A nanobody against a DUF192 domain-containing protein

The surface this nanobody covers is mostly loop, bordered by a stretch of helix and a short piece of strand. It belongs to a DUF192 domain-containing protein from Alcaligenaceae. All structures and binding outcomes here are computed, and none has been measured in a laboratory.

Target sequence: MGGHPVQAEYAATPEALREGLMHRTALAADAGMLFELGEPDIHCFWMKNTLIPLSIAFIGRDGRIVDIQDMQPRSLEPHCPTAPATQALEMNQGWFARAGVRAGDRVTR

Starting nanobody: QLQLVESGGGLVQAGGSMRLSCAASRNIVDYMVGWHRQAPGKQRELVAKIFFEKTIYADSVKGRFTISRDNTKNTVYLQMNSLKVEDTAVYYCAANEPSVNTSYWGQGTQVTVSS

The predicted pose of the binder on its target:
């Protein structure tokens, strides 16, 4: 991710995608979760049952970040990409800013 | 299993209005629900989505179409104003849970806009 390695868990089944990072009380500094969303679409996220502050990077079909949003713990506020995405990466809130990662940056796995 | 049934389609003159309904077989409060359309020979495209208070529209319909929901009736509506011939398509209702990649689809309703 922009030359910064991440330790991401991978979610691709409906059950893993639904659970996400719910109920986690902490994430290691470079740990996160990569969500495989399939077809390009406006895939919205929320922080239901999620206890720690996160940032989400929406990733388009071309492997570039569409946008990055900060999300509040336990909030049901919808977070939706500004353009279709095929993947999303959740990290500790502020991680992308500290790593210098911005919209348009290419994500390599 | 979530079932979605569209209604309200038909023939309308350009410049006219039409309202589509999508009735769900159960509560859809926690679902992202939207409308897609497919014109003959074209790929299916997003028209509008609603999730709680958040609404999203394709650029081609902004200002003309309005998506809304009535949670007491488990129904989502698409109000289409200032219709153009280019809006002619089969309109599909679709729903999915936040973050989840599995979608439920209706069978579609035809909208035909004549000049």
């Amino acid at each position: 991710m922009g030359g910064h390695p991440v330790q991401a868990e991978y979610a691709a089944t409906p059950e893993a995608l639904r659970e996400g990072l719910m109920h986690r009380t902490a994430l290691a500094a470079d740990a996160g979760m990569l969500f495989e969303l399939g077809e390009p679409d406006i895939h919205c996220f929320w922080m239901k049952n999620t206890l720690i502050p996160l940032s989400i990077a929406f990733i388009g079909r071309d492997g570039r970040i569409v946008d990055i949003q900060d999300m509040q713990p336990r909030s049901l506020e919808p977070h939706c990409p500004t353009a279709p995405a095929t993947q999303a990466l959740e990290m500790n809130q502020g991680w992308f800013a500290r790593a210098g990662v911005r919209a348009g940056d290419r994500v390599t796995r | 299993q979530l079932q979605l049934v569209e209604s309200g389609g038909g023939l309308v003159q350009a410049g006219g209005s039409m309202r589509l309904s999508c009735a769900a077989s159960r509560n859809i409060v926690d679902y992202m629900v939207g409308w897609h359309r497919q014109a003959p020979g074209k790929q299916r495209e997003l028209v509008a989505k609603i999730f709680f208070e958040k609404t999203i529209y394709a650029d081609s319909v902004k200002g003309r179409f309005t998506i809304s929901r009535d949670n007491t009736k488990n129904t989502v509506y698409l109000q289409m104003n200032s219709l153009k011939v280019e809006d002619t398509a089969v309109y599909y209702c679709a729903a999915n849970e936040p973050s989840v990649n599995t979608s439920y689809w209706g069978q579609g309703t035809q909208v035909t806009v004549s000049s």

Residues are numbered sequentially along each chain, not by an antibody scheme. At the start, the binder's CDR1 meets target Cys44, Trp46 and Lys48. CDR2 spans the target loops around Asp41 and Pro78, while CDR3 reaches from target Trp46 to the helix bearing Pro14, Leu17 and Arg18. Every mutation is in the binder, and each mutant is compared with the parent, the best design up to that point.

What does Ser103Tyr do in CDR3?

Prediction: The mutant ranks better and becomes the parent. Serine has no lasting contact with the target, whereas tyrosine reaches far enough to hydrogen-bond with target Asp41 and rest its ring against His43. That added reach probably accounts for the gain.

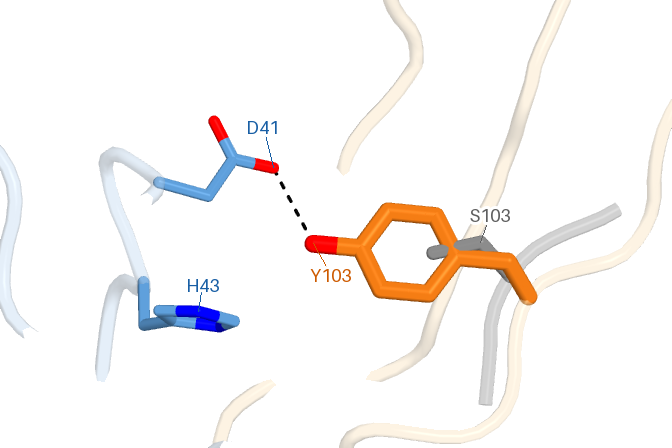
Ser103Tyr beside target Asp41 and His43, with the old side chain gray, the new one orange and target residues blue. Only one of the repeated predictions is pictured each time, with dashes for its possible hydrogen bonds; some don't hold up in repeat predictions, and the text doesn't count them.

How does Ser99Val, also in CDR3, fare?

Prediction: Computed binding goes down sharply. Valine keeps the backbone hydrogen bond with target Cys44 and the contacts with Phe35 and Phe45, but has no hydroxyl to bond with the backbone of Leu17. Binder Val100 and Asn101 also lose touch with target Leu17, and Asn101 loses its bond to the target's Glu36 backbone, suggesting that serine helps seat the whole loop.

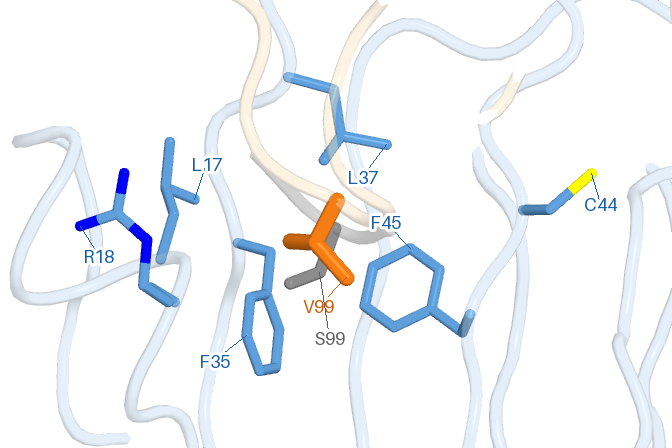
Ser99Val among target Leu17, Phe35, Cys44 and Phe45.

What happens with Tyr103Trp?

Prediction: It ranks far worse, so tyrosine stays. Tryptophan lies against target Asp41 and His43 but makes no hydrogen bond to Asp41. The larger ring may fit poorly here, covering a carboxylate without giving it a polar partner.

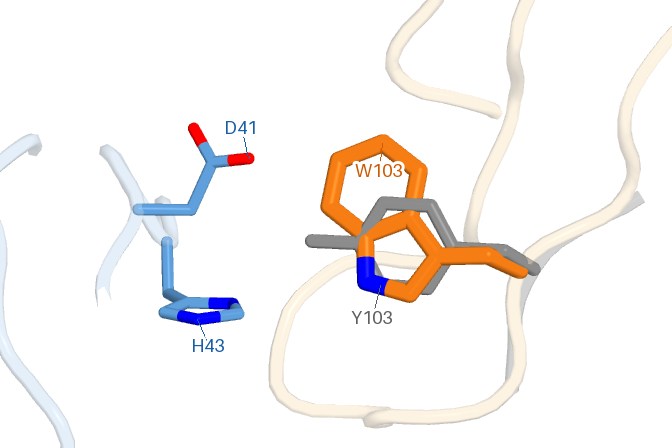
Tyr103Trp with target Asp41 and His43.

How does Val100Ala compare with the parent?

Prediction: It underperforms in silico. This CDR3 valine sits against Pro14, Leu17 and Arg18 on the target helix, while alanine only grazes target Leu17 and His43. Removing two methyl groups likely leaves too little nonpolar surface to cover the helix.

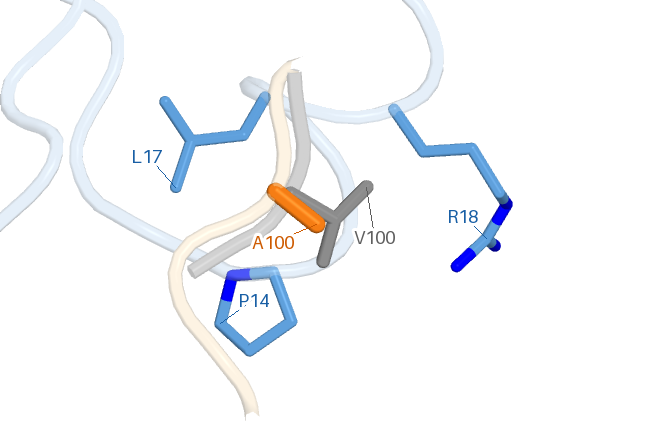
Val100Ala facing target Pro14, Leu17 and Arg18.

What is the effect of Phe51Trp in CDR2?

Prediction: The mutant ranks worse. Either ring touches target Cys44, Trp46 and Pro78, so the local contacts do not explain the difference. Binder Met32 does lose contact with target His43, which could mean that the bigger ring disturbs its neighbours.

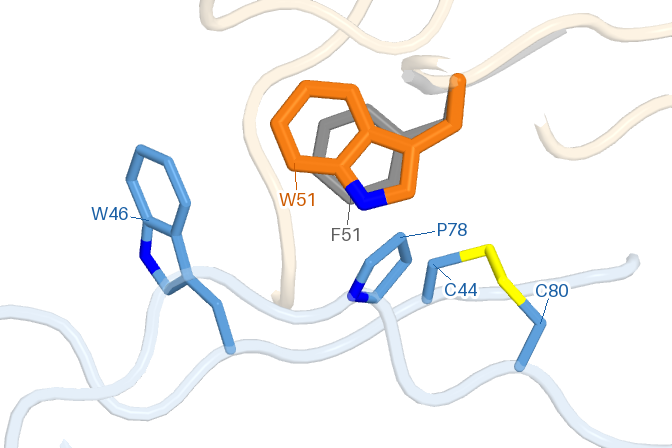
Phe51Trp near target Cys44, Trp46, Pro78 and Cys80.

What about Met32His in CDR1?

Prediction: Predicted affinity falls steeply. Methionine lies against target His43 and Cys44. Histidine keeps the Cys44 contact and adds a hydrogen bond to its backbone, but gives up His43. A rigid polar ring seems to cost more in this space than the new bond returns.

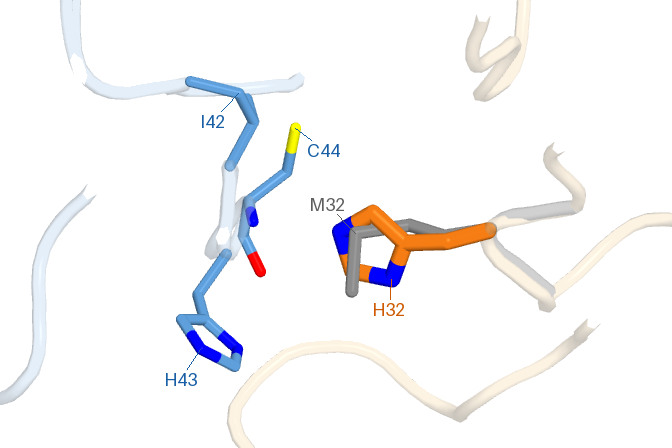
Met32His alongside target Ile42, His43 and Cys44.

Where does Asn96Arg, in CDR3, rank?

Prediction: It comes out behind. Asparagine only brushes target His43, whereas arginine presses against it and forms a hydrogen bond. However, binder Met32 and Tyr103 both lose their own contacts with that histidine, so the long side chain appears to displace existing partners.

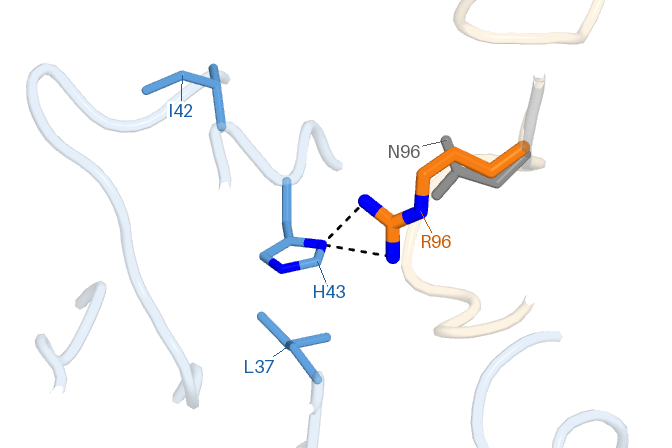
Asn96Arg with target Leu37, Ile42 and His43.

What does Asp30Glu change in CDR1?

Prediction: Predicted affinity rises, and Glu30 joins Tyr103 in the parent. Both acids rest on target Trp46 and form a salt bridge with Lys48, so no new contact explains the gain. Glutamate's extra methylene may let the charges pair with less strain.

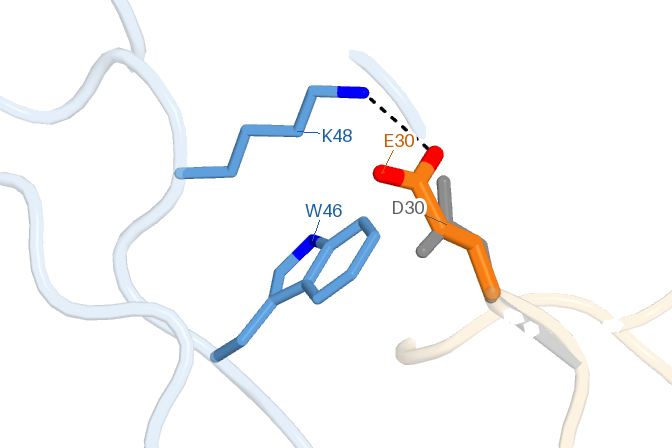
Asp30Glu next to target Trp46 and Lys48.

How does the design respond to Pro98Phe in CDR3?

Prediction: It underperforms by a wide margin in silico. Proline touches target Trp46, and phenylalanine adds Cys44, Phe45 and Pro78. Meanwhile, binder Phe51 trades its contact with target Trp46 for one with Cys80. The new ring may compete with Phe51 for space, and losing proline may also loosen the loop.

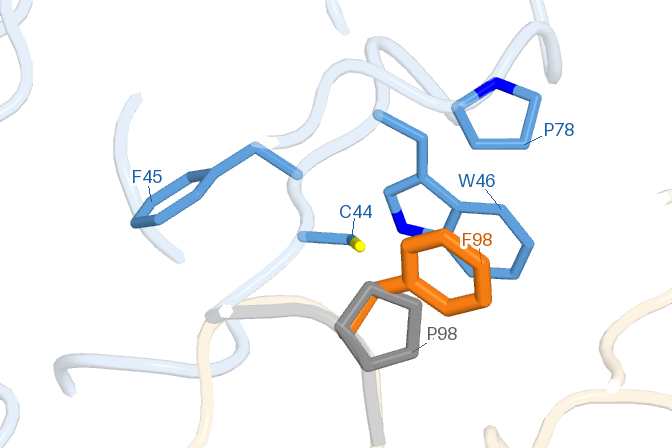
Pro98Phe among target Cys44, Phe45, Trp46 and Pro78.

What follows from Glu30Met?

Prediction: Computed binding goes down, and glutamate stays. Methionine still leans on target Trp46 but, being uncharged, cannot form the salt bridge with Lys48. As the two side chains have similar reach, the missing charge is the likely cause.

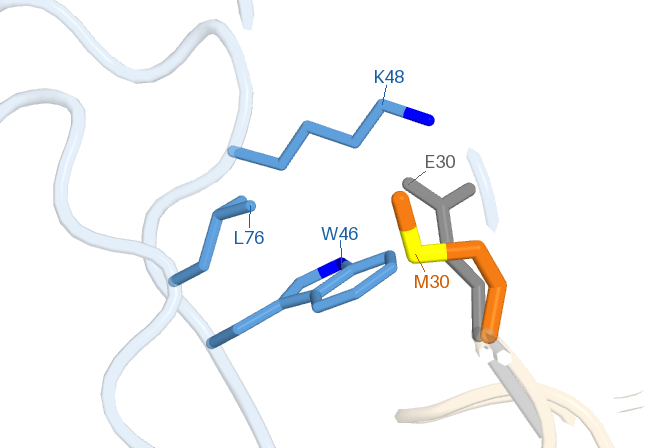
Glu30Met near target Trp46, Lys48 and Leu76.

How does Lys49Ile fare in CDR2?

Prediction: The mutant ranks far worse. Lysine forms a salt bridge with target Asp41 and a hydrogen bond to the backbone of Ile42, and an isoleucine side chain can do neither. This suggests the loss of a polar anchor, although the mutant cannot be placed reliably on the target and its contacts are unknown.

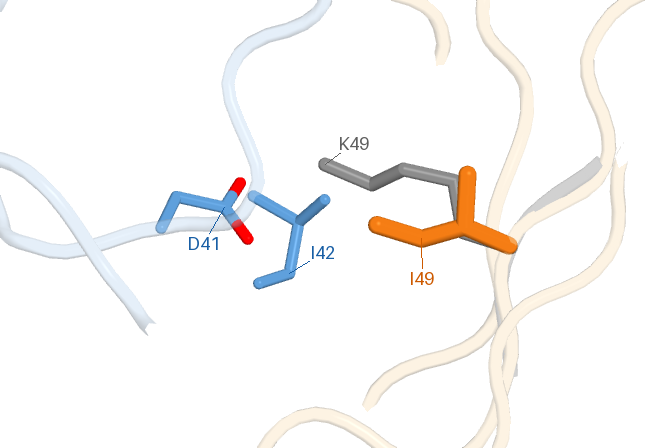
Lys49Ile laid onto the parent's pose, with target Asp41 and Ile42.

What does Tyr103Val do to this parent?

Prediction: It comes out behind. Valine makes no consistent contact, giving up both the hydrogen bond to target Asp41 and the packing against His43. Like the original serine, it is probably too short to reach them.

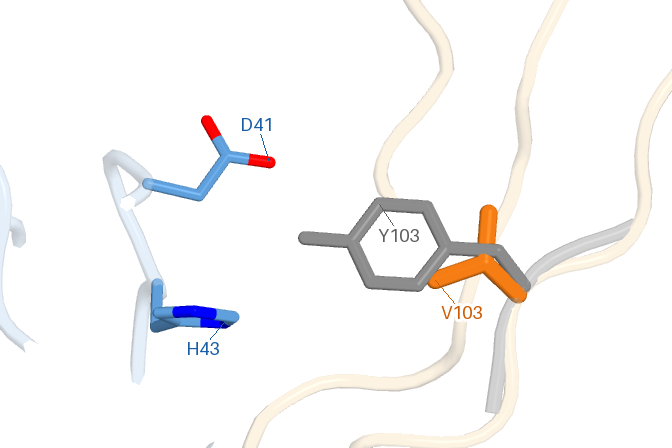
Tyr103Val opposite target Asp41 and His43.

What is the result of Thr102Ile in CDR3?

Prediction: The ranking is about level, and the parent keeps threonine. Isoleucine turns a glancing touch on target Pro14 into real packing, but this contact seems to add little.

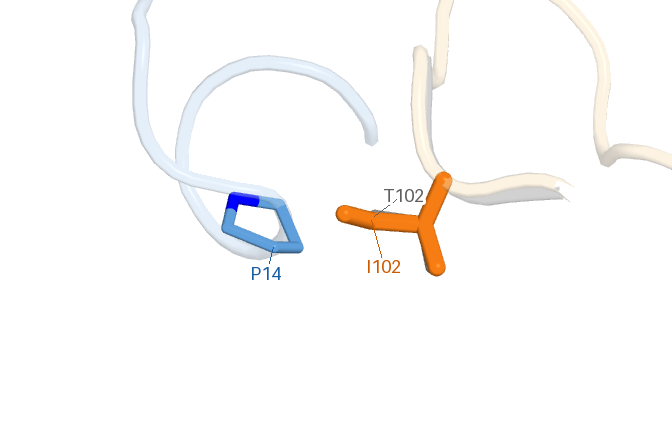
Thr102Ile beside target Pro14.

How does Met32Val compare?

Prediction: It outperforms the parent in silico and is carried forward. Valine keeps the contact with target Cys44 and lets go of His43. Elsewhere, binder Asn101 gains a hydrogen bond to the backbone of target Leu37, while binder Ser99 loses contact with target Phe35. A compact nonpolar side chain may let CDR3 settle differently. Since valine also gives up target His43, that loss alone is unlikely to explain Met32His.

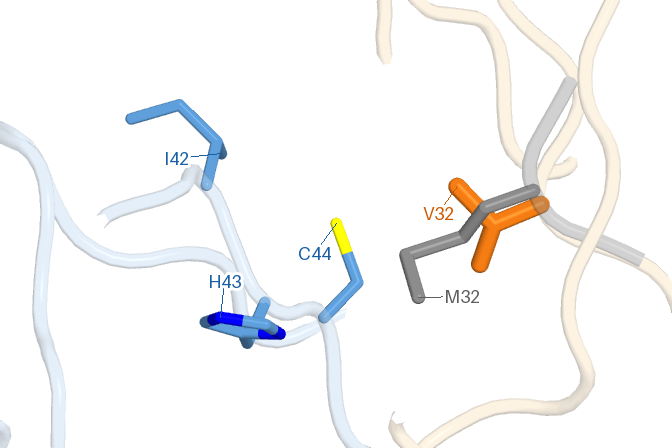
Met32Val with target Ile42, His43 and Cys44.

What happens with Val32Tyr?

Prediction: Predicted affinity falls sharply, and valine stays. Valine fits against target Cys44, but the tyrosine mutant yields no trustworthy model of the complex from which to read contacts. Crowding is a plausible cause, given that both rings tried here fare badly.

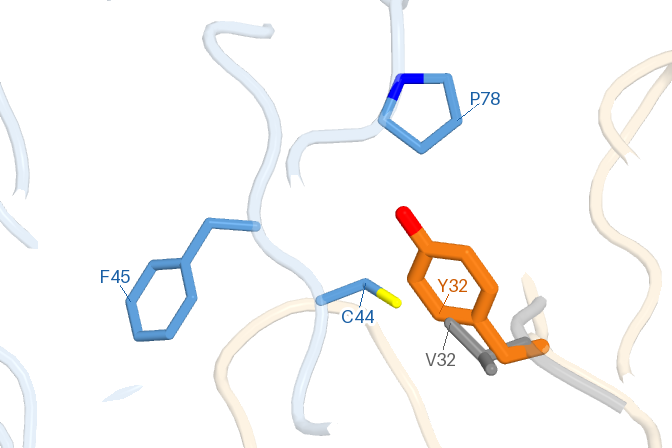
Val32Tyr near target Cys44, Phe45 and Pro78.

What does Tyr103Val do in the parent carrying Val32?

Prediction: Computed binding is about unchanged, and tyrosine is retained. Valine again finds no steady partner, so the hydrogen bond to target Asp41 goes, as does the bond from binder Asn101 to target Leu37. Tyrosine no longer rests on target His43 in this parent, which may be why replacing it costs less than before. A mutation's effect can depend on the rest of the sequence.

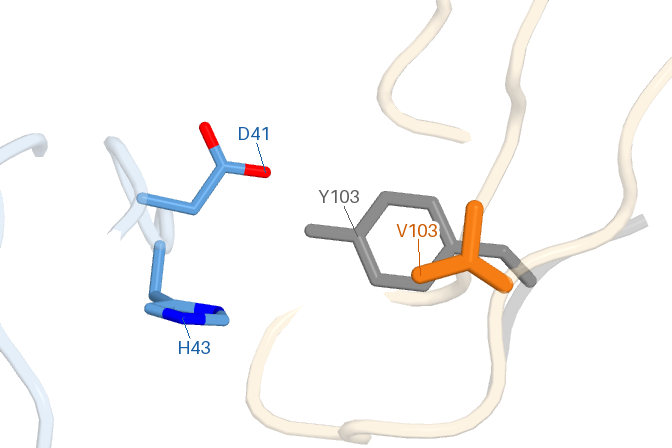
Tyr103Val shown with target Asp41 and His43.

Where does Glu53Asp, in CDR2, rank?

Prediction: It is roughly even with the parent, which keeps glutamate. The shorter aspartate only skims target Pro78, where glutamate makes fuller contact, and binder Leu46 picks up a contact with target Ile42. These changes may offset each other or may both be minor.

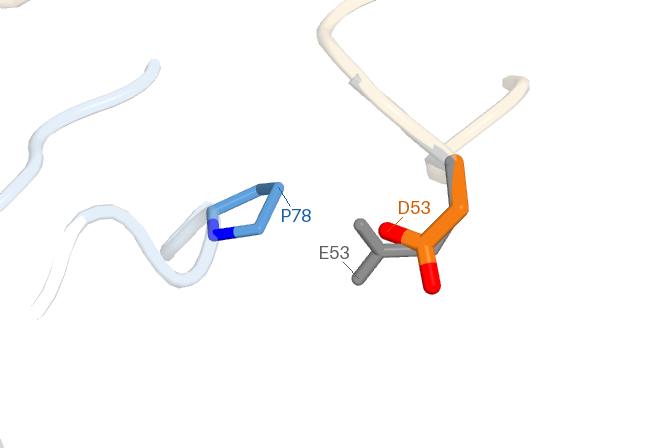
Glu53Asp next to target Pro78.

The best design overall carries Asp30Glu, Met32Val and Ser103Tyr. It ranks far better than the start, and its interface is predicted with confidence.

Final nanobody: QLQLVESGGGLVQAGGSMRLSCAASRNIVEYVVGWHRQAPGKQRELVAKIFFEKTIYADSVKGRFTISRDNTKNTVYLQMNSLKVEDTAVYYCAANEPSVNTYYWGQGTQVTVSS

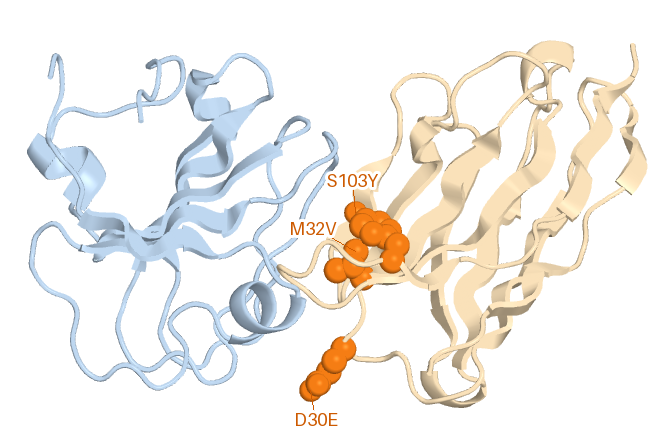
The final complex, with the target pale blue, the binder pale orange and the side chains from Asp30Glu, Met32Val and Ser103Tyr as orange spheres.

What does this target want from a binder?

The predictions favor complementary charges around a closely fitted nonpolar patch. Binder position 30 prefers an acid facing target Lys48, with glutamate ahead of aspartate, and position 49 prefers lysine facing target Asp41. Binder Glu97 pairs with target Arg18, though no mutant tests it. Around target Trp46, the predictions favor binder Phe51 and Pro98 over larger rings. Binder Phe52, Lys54 and Ile56, also untested, extend the coverage of the target loops. Position 32 does best with a compact aliphatic residue against target Cys44.

In CDR3, the favored pattern is a small hydrogen-bond donor at 99 for the backbone of target Leu17, with valine at 100 to cover the helix, while binder Asn101 bonds to nearby target backbone. Tyrosine suits position 103, although its lead over valine disappears once Val32 is present. Positions 53 and 102 tolerate the modest changes tried.

The predictions argue against rings at 32, tryptophan at 51 or 103, phenylalanine at 98, arginine at 96, and nonpolar replacements at 30, 49 or 99. Several mutants gain contacts and still rank worse, so a new contact is best weighed against what it does to its neighbours.